Substitutions in a nanobody directed at a Caenispirillum salinarum PEBP family protein

The starting design was a 122-residue nanobody (VHH), modelled against a loop-rich surface of a PEBP family protein from Caenispirillum salinarum. All structures and binding effects described here came from computational prediction, not from experiment.

Target sequence: MHITSDAIKPGGELPQRYSKDDRAFSPPVSWSGVPAGTKELVLVMEQTTPATQPPHVHWCVYGMAPGMSGLPEGIMSQTDPDDLPIEQAKGDAGKTGYDAPVGTISKRLDLRLRLLALDRTLDLAPGADAHAVIEAAEAAAKDEAELSFHYTRAP

Starting nanobody sequence: QVQLQESGGGLVQAGDSLRLSCTTSGSVDTLVVLGWFRQAPGEEREFGASIFHTRKAHYADSVKGRFTISRDNAKNTVYLQMNSLKAEDTAVYYCAATQGLTLRSVSEVHYWGQGTQVTVSS

Backbone model:
């Protein structure tokens, strides 16, 4: 299984467009090679600096059909998420969906996108807690792909 | 290859109910959104209803409140429950599927069924 973004190169910089320092749009994401027998896909964006347990979660999308191959840019900004075949998890501040990274000038944030292919459906309600979704997804995961990148706020 | 097979069409009276079924077969894991379109005599094929893997549904305004789309993933089957039928509902009903993210227009459809006739007499 392989995950890419037209906006983010592997090990590259997250464009400011996808940060709170600019438009705060969700990035476009594409993937391929979903294993046969997959029942659900889950996409997670995590911040790996500082190293916390669990990692800080910026975005968690669940309830995705195995036939899907990506997500468009700007889901909450340019598209009504109710018109897409996805569920988005709720973060600790009560925000459902993409919680864009915010930077301090010259301080690097390390980030990753994880795609998990599950051997069963999670059967979670809409707007489920992000950490509950991720814990359930990790327990059901049969394959995983990762795209690593970083963000530094420009002066 | 994906095949869609409709059933349940027929002749009914205005005010009656009818349930359509569509069974999907072949490479069904590639499908993302399922739905129903219809074509009245002399008209273009138009969107009726669609349903996501999450079971969230969308309806054309003309059928909202009267029609209910549902799916049984274990049977690879999508249903259209049609209540309070009107003469204006007379059409060929087509099961439709897409590998894309939305199913609201004919241009988004990747696979069509052969259609089933629904005739509502007054």
């Amino acid at each position: 299984m392989h995950i890419t973004s037209d906006a983010i190169k592997p090990g590259g910089e997250l464009p400011q467009r996808y940060s709170k320092d600019d438009r705060a749009f969700s990035p476009p994401v594409s993937w391929s090679g979903v294993p046969a027998g997959t029942k659900e896909l889950v996409l997670v964006m995590e911040q790996t600096t500082p190293a916390t347990q669990p990692p800080h979660v910026h975005w968690c999308v669940y309830g995705m059909a195995p036939g899907m191959s990506g997500l468009p840019e700007g889901i909450m900004s340019q598209t009504d998420p109710d018109d897409l075949p996805i569920e988005q998890a709720k973060g600790d501040a009560g925000k459902t969906g993409y919680d864009a990274p915010v930077g301090t000038i010259s301080k690097r944030l390390d980030l990753r996108l994880r795609l998990l292919a599950l051997d069963r459906t999670l059967d979670l309600a809409p707007g489920a807690d992000a950490h509950a979704v991720i814990e359930a997804a990790e327990a059901a995961a049969k394959d995983e792909a990762e795209l690593s990148f970083h963000y530094t706020r420009a002066p | 290859q994906v095949q869609l097979q409709e059933s349940g069409g027929g002749l009914v009276q205005a005010g009656d109910s009818l349930r359509l079924s569509c069974t999907t077969s072949g490479s069904v894991d590639t499908l993302v959104v399922l739905g129903w379109f219809r074509q009245a005599p002399g008209e273009e094929r138009e969107f009726g209803a669609s349903i996501f893997h999450t079971r969230k549904a969308h309806y054309a305004d003309s059928v909202k409140g009267r029609f209910t789309i549902s799916r049984d993933n274990a049977k690879n089957t999508v249903y259209l429950q049609m209540n309070s039928l009107k003469a204006e509902d007379t059409a060929v009903y087509y099961c439709a599927a897409t590998q894309g993210l939305t199913l609201r227009s004919v241009s988004e459809v990747h696979y069509w069924g052969q259609g089933t006739q629904v005739t509502v007499s007054s």

Numbering runs sequentially along each chain, and residues are the nanobody's unless assigned to the target. In CDR1, D29 formed a backbone-to-backbone hydrogen bond with target G67, and V32 rested against target G67, M68 and P85. In CDR2, F52 covered target D83, L84 and P85, while H53 met target A65 and T54 met target G63. K56 formed a salt bridge with target D82, whose backbone was hydrogen-bonded to H58. In CDR3, L101 lay against target M68, L84 and P85, and R104 paired with target D83. Each design was compared with its parent, the best design up to that point.

1. G100->K in CDR3 was predicted to boost binding. Neither residue made a stable target contact, and the salt bridge between K56 and target D82 was lost, so the contacts did not explain the gain. Replacing glycine may have restrained the loop. This design became the parent.

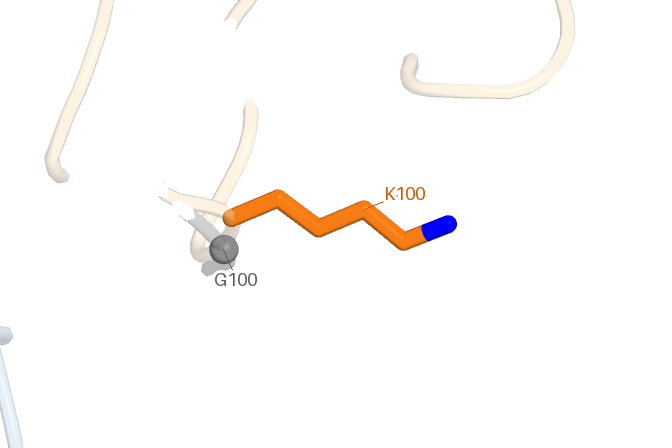
G100->K, with the old residue in gray and the new in orange; target residues, blue in other close-ups, are too distant to be drawn. Each close-up shows one of several predicted models, with close polar atoms joined by dashes; the description keeps to bonds found in a majority of the models.

2. With D29->L and T30->I in CDR1, predicted binding was much weaker. In the parent, D29 bonded to the backbone of target G67, which T30 only grazed. The variant could not be placed reliably on the target, leaving its contacts and the role of each substitution unknown. The parent was kept.

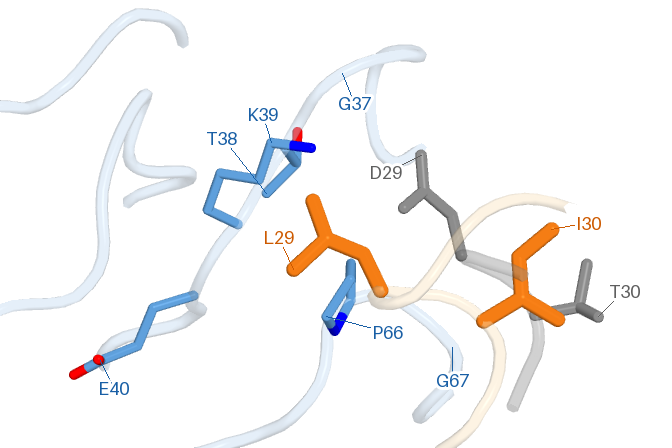
D29->L and T30->I, overlaid on the parent's pose, with target G37 to E40, P66 and G67.

3. D29->G in CDR1 and R55->S in CDR2 lowered predicted affinity and were not retained. Glycine preserved the backbone bond to target G67, while serine gave up the marginal contact of R55 with target D123. Either that loss or a more flexible CDR1 could have been responsible.

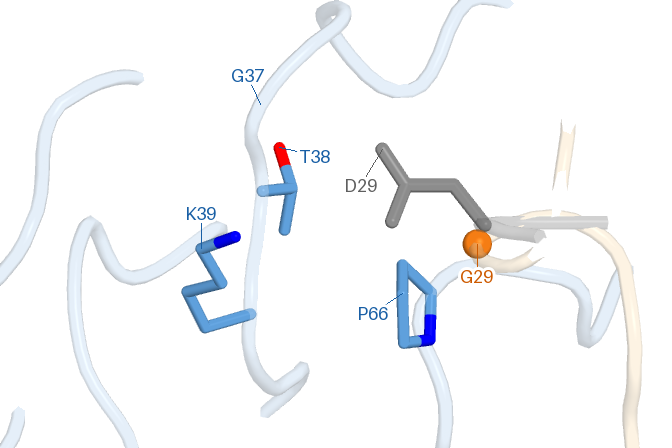
D29->G beside target G37, T38, K39 and P66.

4. T30->I alone left predicted binding essentially unchanged. Threonine and isoleucine both merely brushed target G67, so the added hydrophobic surface apparently had little to cover in this pose. This pointed to D29->L as the likelier liability in design 2. The parent stayed the same.

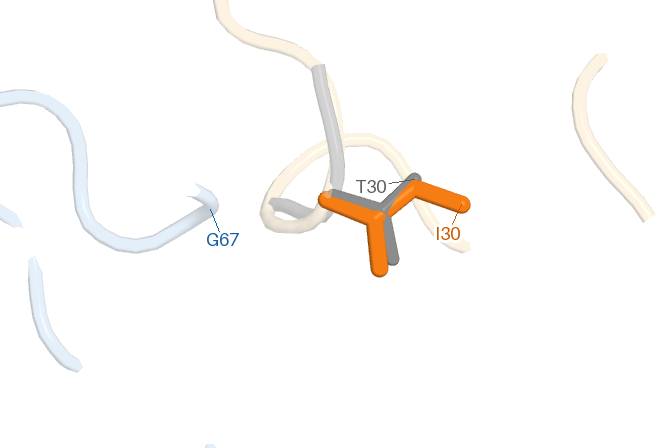
T30->I next to target G67.

5. F52->L in CDR2 with T102->N in CDR3 was predicted to diminish binding sharply. The parent's aromatic ring spanned target D83, L84 and P85, whereas T102 scarcely reached target D83. Removing the ring was a plausible cause, but the variant had no dependable binding geometry and the two effects could not be separated. Neither substitution was kept.

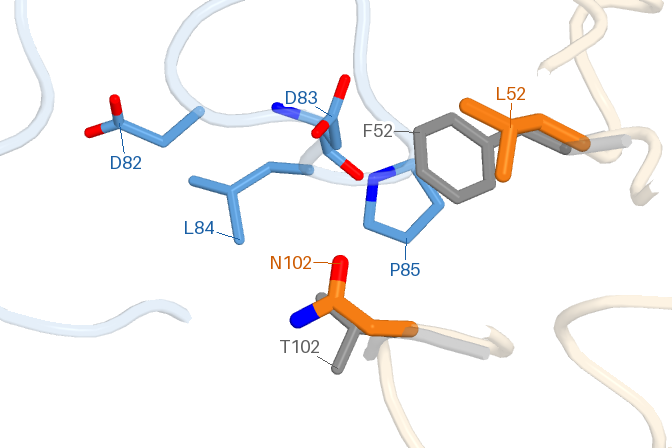
F52->L and T102->N with target D82, D83, L84 and P85.

6. For K56->G in CDR2 and T102->V in CDR3, predicted affinity was far lower, and both were discarded. In the parent, K56 hydrogen-bonded to the backbone of target P81, L84 and I86, and T102 lay at the edge of the interface. Glycine has no side chain to donate such bonds, which may have mattered, although the variant gave no trustworthy complex in which to check.

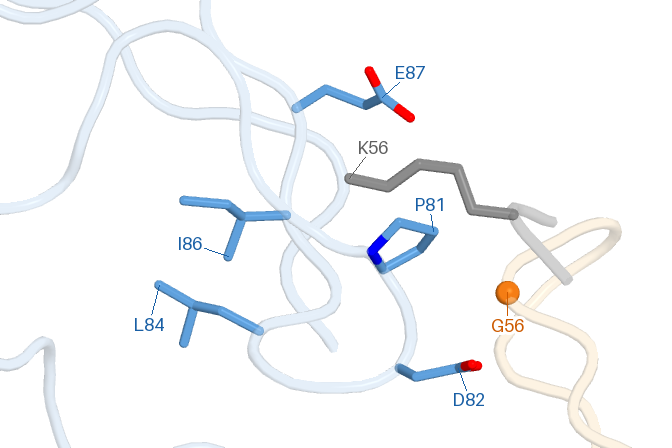
K56->G near target P81, D82, L84, I86 and E87.

7. V33->I in CDR1 weakened predicted binding and was dropped. Neither side chain engaged the target steadily, but T54 lost a contact with target I86 while K56 regained its salt bridge to target D82. The extra bulk may have acted indirectly by nudging CDR2.

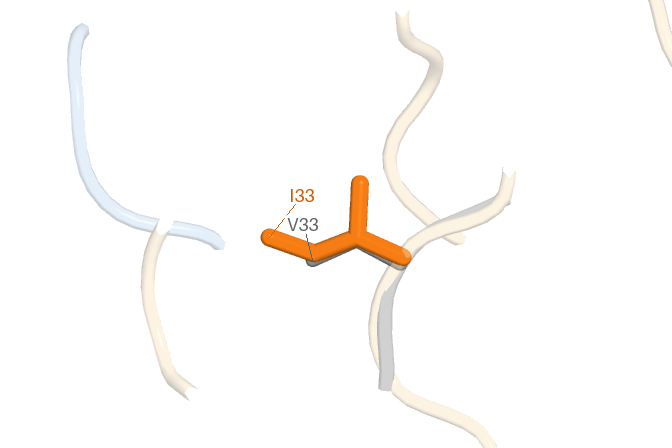
V33->I, with no target residue near enough to be drawn.

8. D29->L on its own was predicted to diminish binding greatly. The backbone bond to target G67 disappeared, and leucine found no lasting contact in exchange. Because leucine has the same backbone groups as aspartate, the loss suggested that CDR1 sat differently when this parent carried it. The substitution was enough to account for design 2, and the parent was kept.

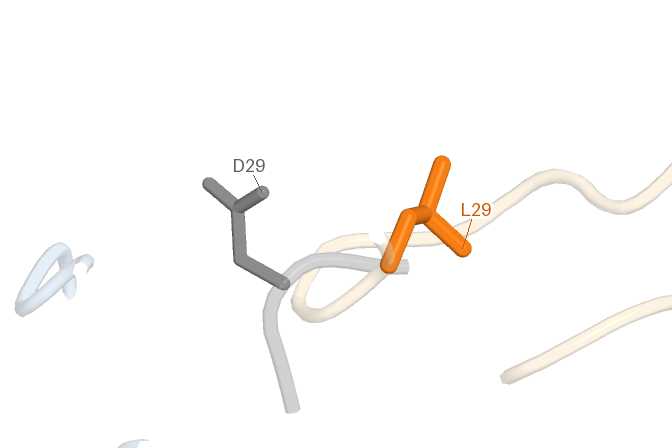
D29->L, with the parent overlaid on the variant's pose and no target residue close enough to show.

9. With F52->S in CDR2, predicted affinity was much lower. Serine still touched target P85 but no longer reached target D83 or L84, and a new contact between K56 and target D82 did not compensate. A small polar side chain appeared unable to replace the ring's broad nonpolar face, and F52 was retained.

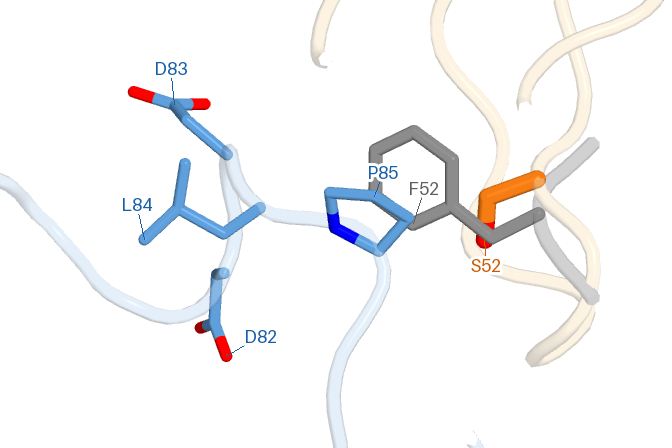
F52->S facing target D82, D83, L84 and P85.

10. D29->Y and V32->I in CDR1 made predicted binding far weaker and were set aside. In the parent, D29 bonded to target G67 and V32 fitted against target G67, M68 and P85. Two larger side chains might have crowded the loop, but the variant's position was too uncertain to confirm this.

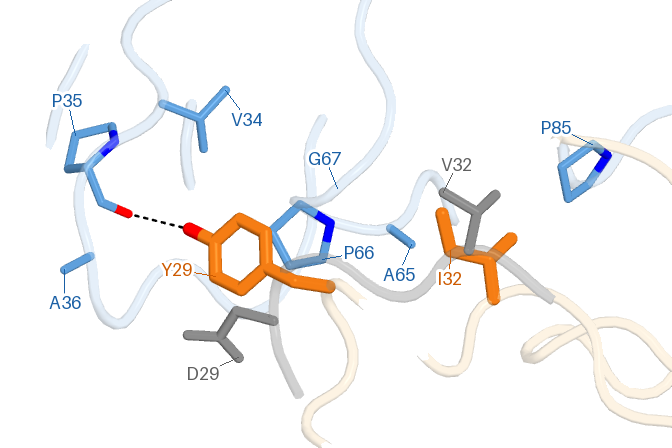
D29->Y and V32->I with target V34 to A36, A65 to G67 and P85.

11. L31->F in CDR1 together with H58->W in CDR2 greatly lowered predicted affinity. L31 had only skimmed target A65, and H58 had hydrogen-bonded to the backbone of target D82. No reliable complex emerged, so poor accommodation of either large ring remained a conjecture. Neither was carried forward.

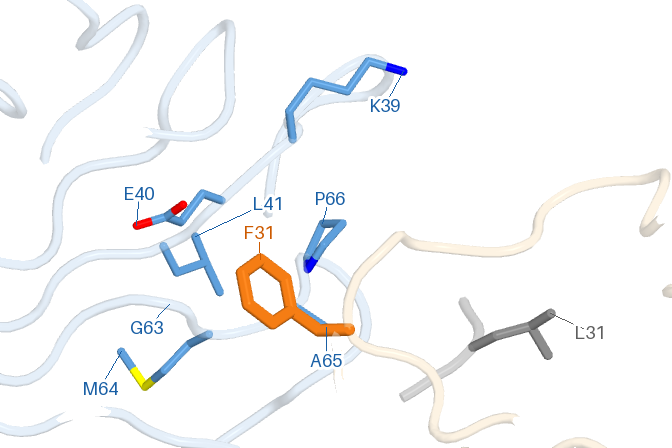
L31->F, overlaid on the parent's pose, with target K39 to L41 and G63 to P66.

12. T30->G in CDR1 and K56->R in CDR2 were predicted to diminish binding. Glycine kept the faint contact with target G67. Arginine maintained hydrogen bonds to the backbone of target L84 and I86, lost the one to target P81, and added a salt bridge with target E87. The new charge pair apparently did not offset the lost bond, a looser CDR1, or both. The parent remained.

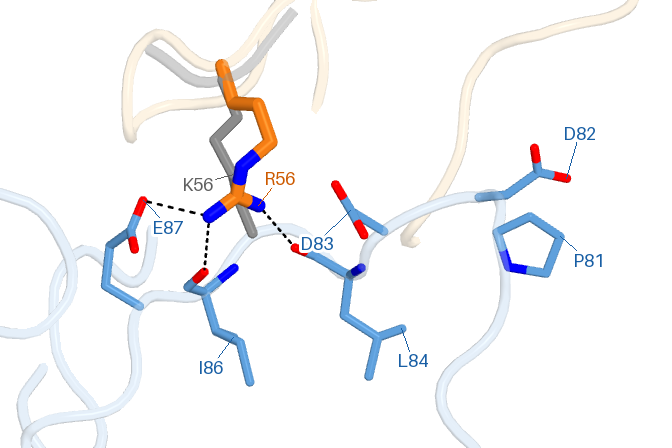
K56->R among target P81 to L84, I86 and E87.

13. After L101->V in CDR3, predicted binding was weaker. Leucine had reached target M68, L84 and P85, whereas the shorter valine reached only target P85. Poorer coverage of this hydrophobic patch was the likely cause, and a new salt bridge from R55 to target D123 did not make up for it. Valine was not adopted.

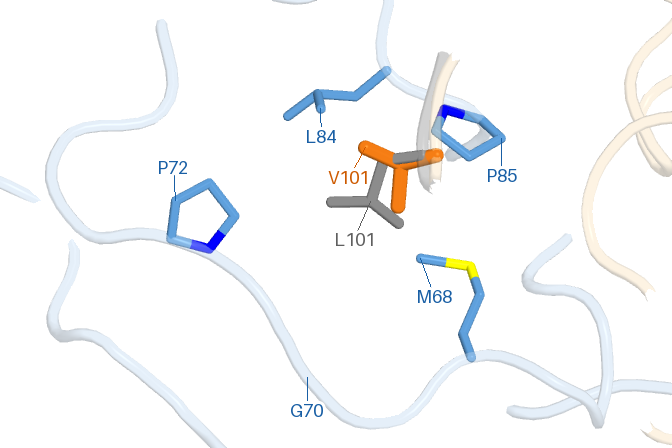
L101->V with target M68, G70, P72, L84 and P85.

14. F52->I in CDR2 combined with R104->S in CDR3 gave much lower predicted affinity and was rejected. The pair removed both the ring lying over target D83, L84 and P85 and the positive charge paired with target D83. The variant could not be docked with confidence, and either loss may have contributed.

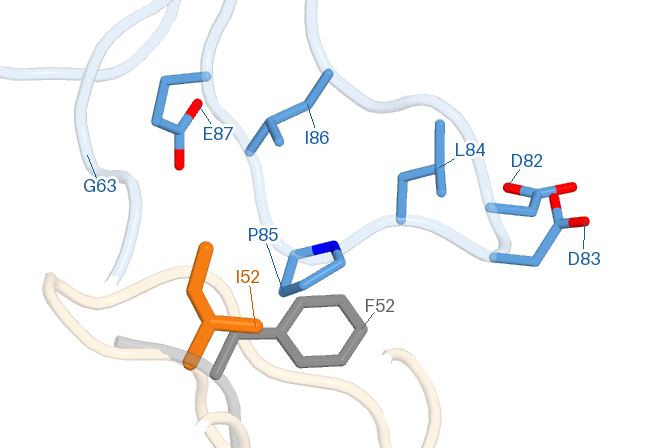
F52->I near target G63 and D82 to E87.

15. T30->I and V32->P in CDR1 were predicted to boost binding greatly. The nanobody shifted on the target. Where T30 had grazed target G67, I30 formed a backbone-to-backbone hydrogen bond with it and leaned on target P66. P32 met target A65 in place of G67, while keeping target M68 and P85. V33 and H53 both gained contact with target P85, and H53 bonded to the backbone of target G63. In exchange, D29 lost its bond to target G67, and T54 left target G63 and I86. Proline restricts the backbone and may have set CDR1 in a better-fitting shape. Since T30->I alone had been neutral, V32->P appeared necessary, although it may have depended on the isoleucine. This design became the parent.

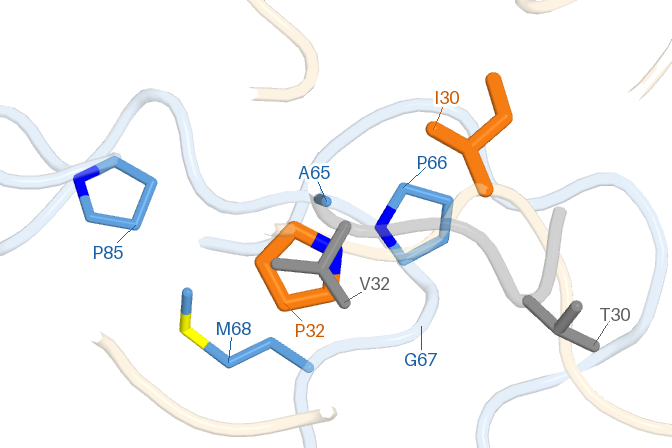
T30->I and V32->P against target A65 to M68 and P85.

16. F52->D in CDR2 lowered predicted affinity and was not kept. Of target D83, L84 and P85, aspartate contacted only the last. P32 gained target G67, but both P32 and V33 lost target P85, and H58 lost target D83. A short, charged side chain probably covered this surface poorly and may also have been repelled by target D83.

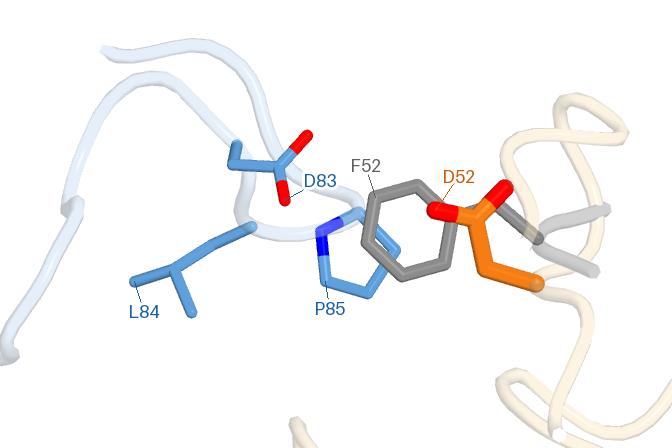
F52->D beside target D83, L84 and P85.

17. With L31->S and V33->M in CDR1, predicted binding was far weaker. In the parent, L31 lightly touched target A65 and G67, and V33 sat against target P85. Serine may have removed support for the loop, or methionine may have been too long, but no credible placement was available to distinguish these possibilities. The parent was unchanged.

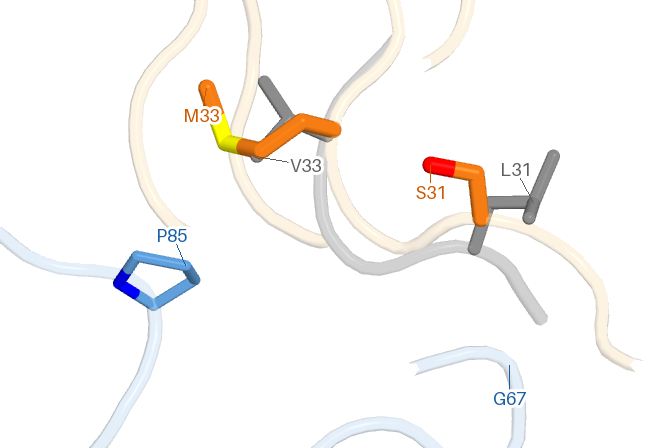
L31->S and V33->M, overlaid on the parent's pose, with target G67 and P85.

18. D29->L in CDR1 and L101->I in CDR3 gave higher predicted affinity. D29 had rested on target P66 alone, whereas leucine reached target V34, P66 and G67, and L31 also settled against target G67. I101 kept target P72, L84 and P85, gained target M68, and gave up target L71, I75 and I86. Neither substitution could be credited separately. The contrast with design 8 suggested that the shifted pose, in which I30 supplied the bond to target G67, had brought position 29 within reach of a nonpolar surface suited to leucine. Both substitutions were kept.

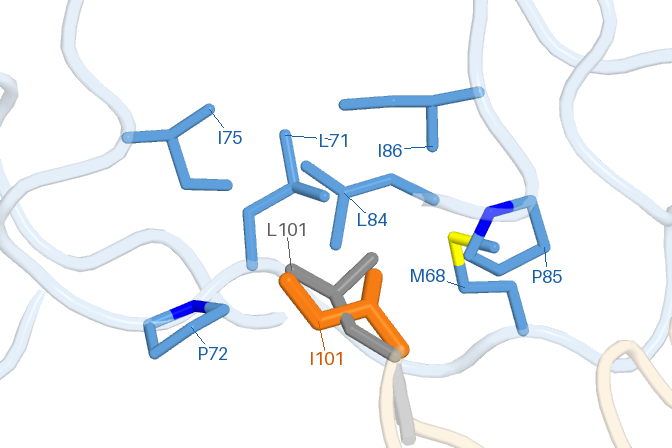
L101->I with target M68, L71, P72, I75, L84, P85 and I86.

Design 18 was the best overall, with much stronger predicted binding than the starting design and a confidently modelled interface. It carried D29->L, T30->I, V32->P, G100->K and L101->I.

Final nanobody sequence: QVQLQESGGGLVQAGDSLRLSCTTSGSVLILPVLGWFRQAPGEEREFGASIFHTRKAHYADSVKGRFTISRDNAKNTVYLQMNSLKAEDTAVYYCAATQKITLRSVSEVHYWGQGTQVTVSS

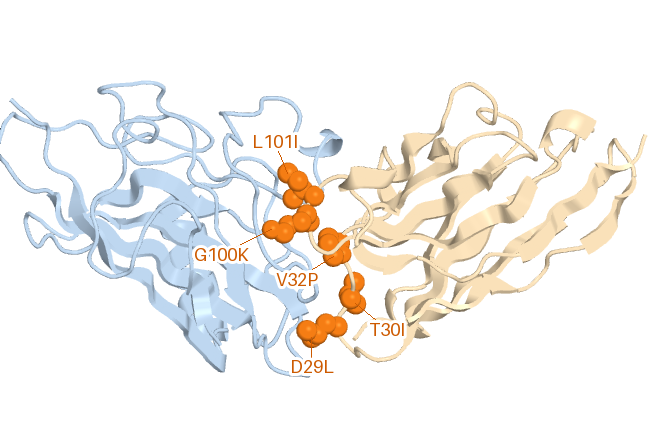
The final complex, with the target in pale blue, the nanobody in pale orange and side chains that differ from the start as orange spheres.

Overall, the predictions favored nonpolar coverage of target A65 to M68, L84 and P85, supported by hydrogen bonds to the target backbone. In CDR1, this meant leucine at 29 against target V34 and P66, isoleucine at 30 with its backbone bonded to target G67, and proline at 32 against target A65, G67 and M68. In CDR2, phenylalanine was preferred at 52, with H53 bonding to target G63 and touching target A65 and P85. In CDR3, Q99 bonded to the backbone of target G67 and S69, lysine at 100 lay against target G70, and position 101 suited a hydrophobic side chain the size of leucine or isoleucine.

The predictions disfavored small polar or acidic residues at 52, valine at 101 and, less certainly, anything larger than valine at 33. Added salt bridges did not rescue designs that lost other contacts, and the final interface had none. Leucine at 29 was favored only alongside I30, P32 and I101, so the predictions supported using it as part of that combination and avoiding it in the original loop.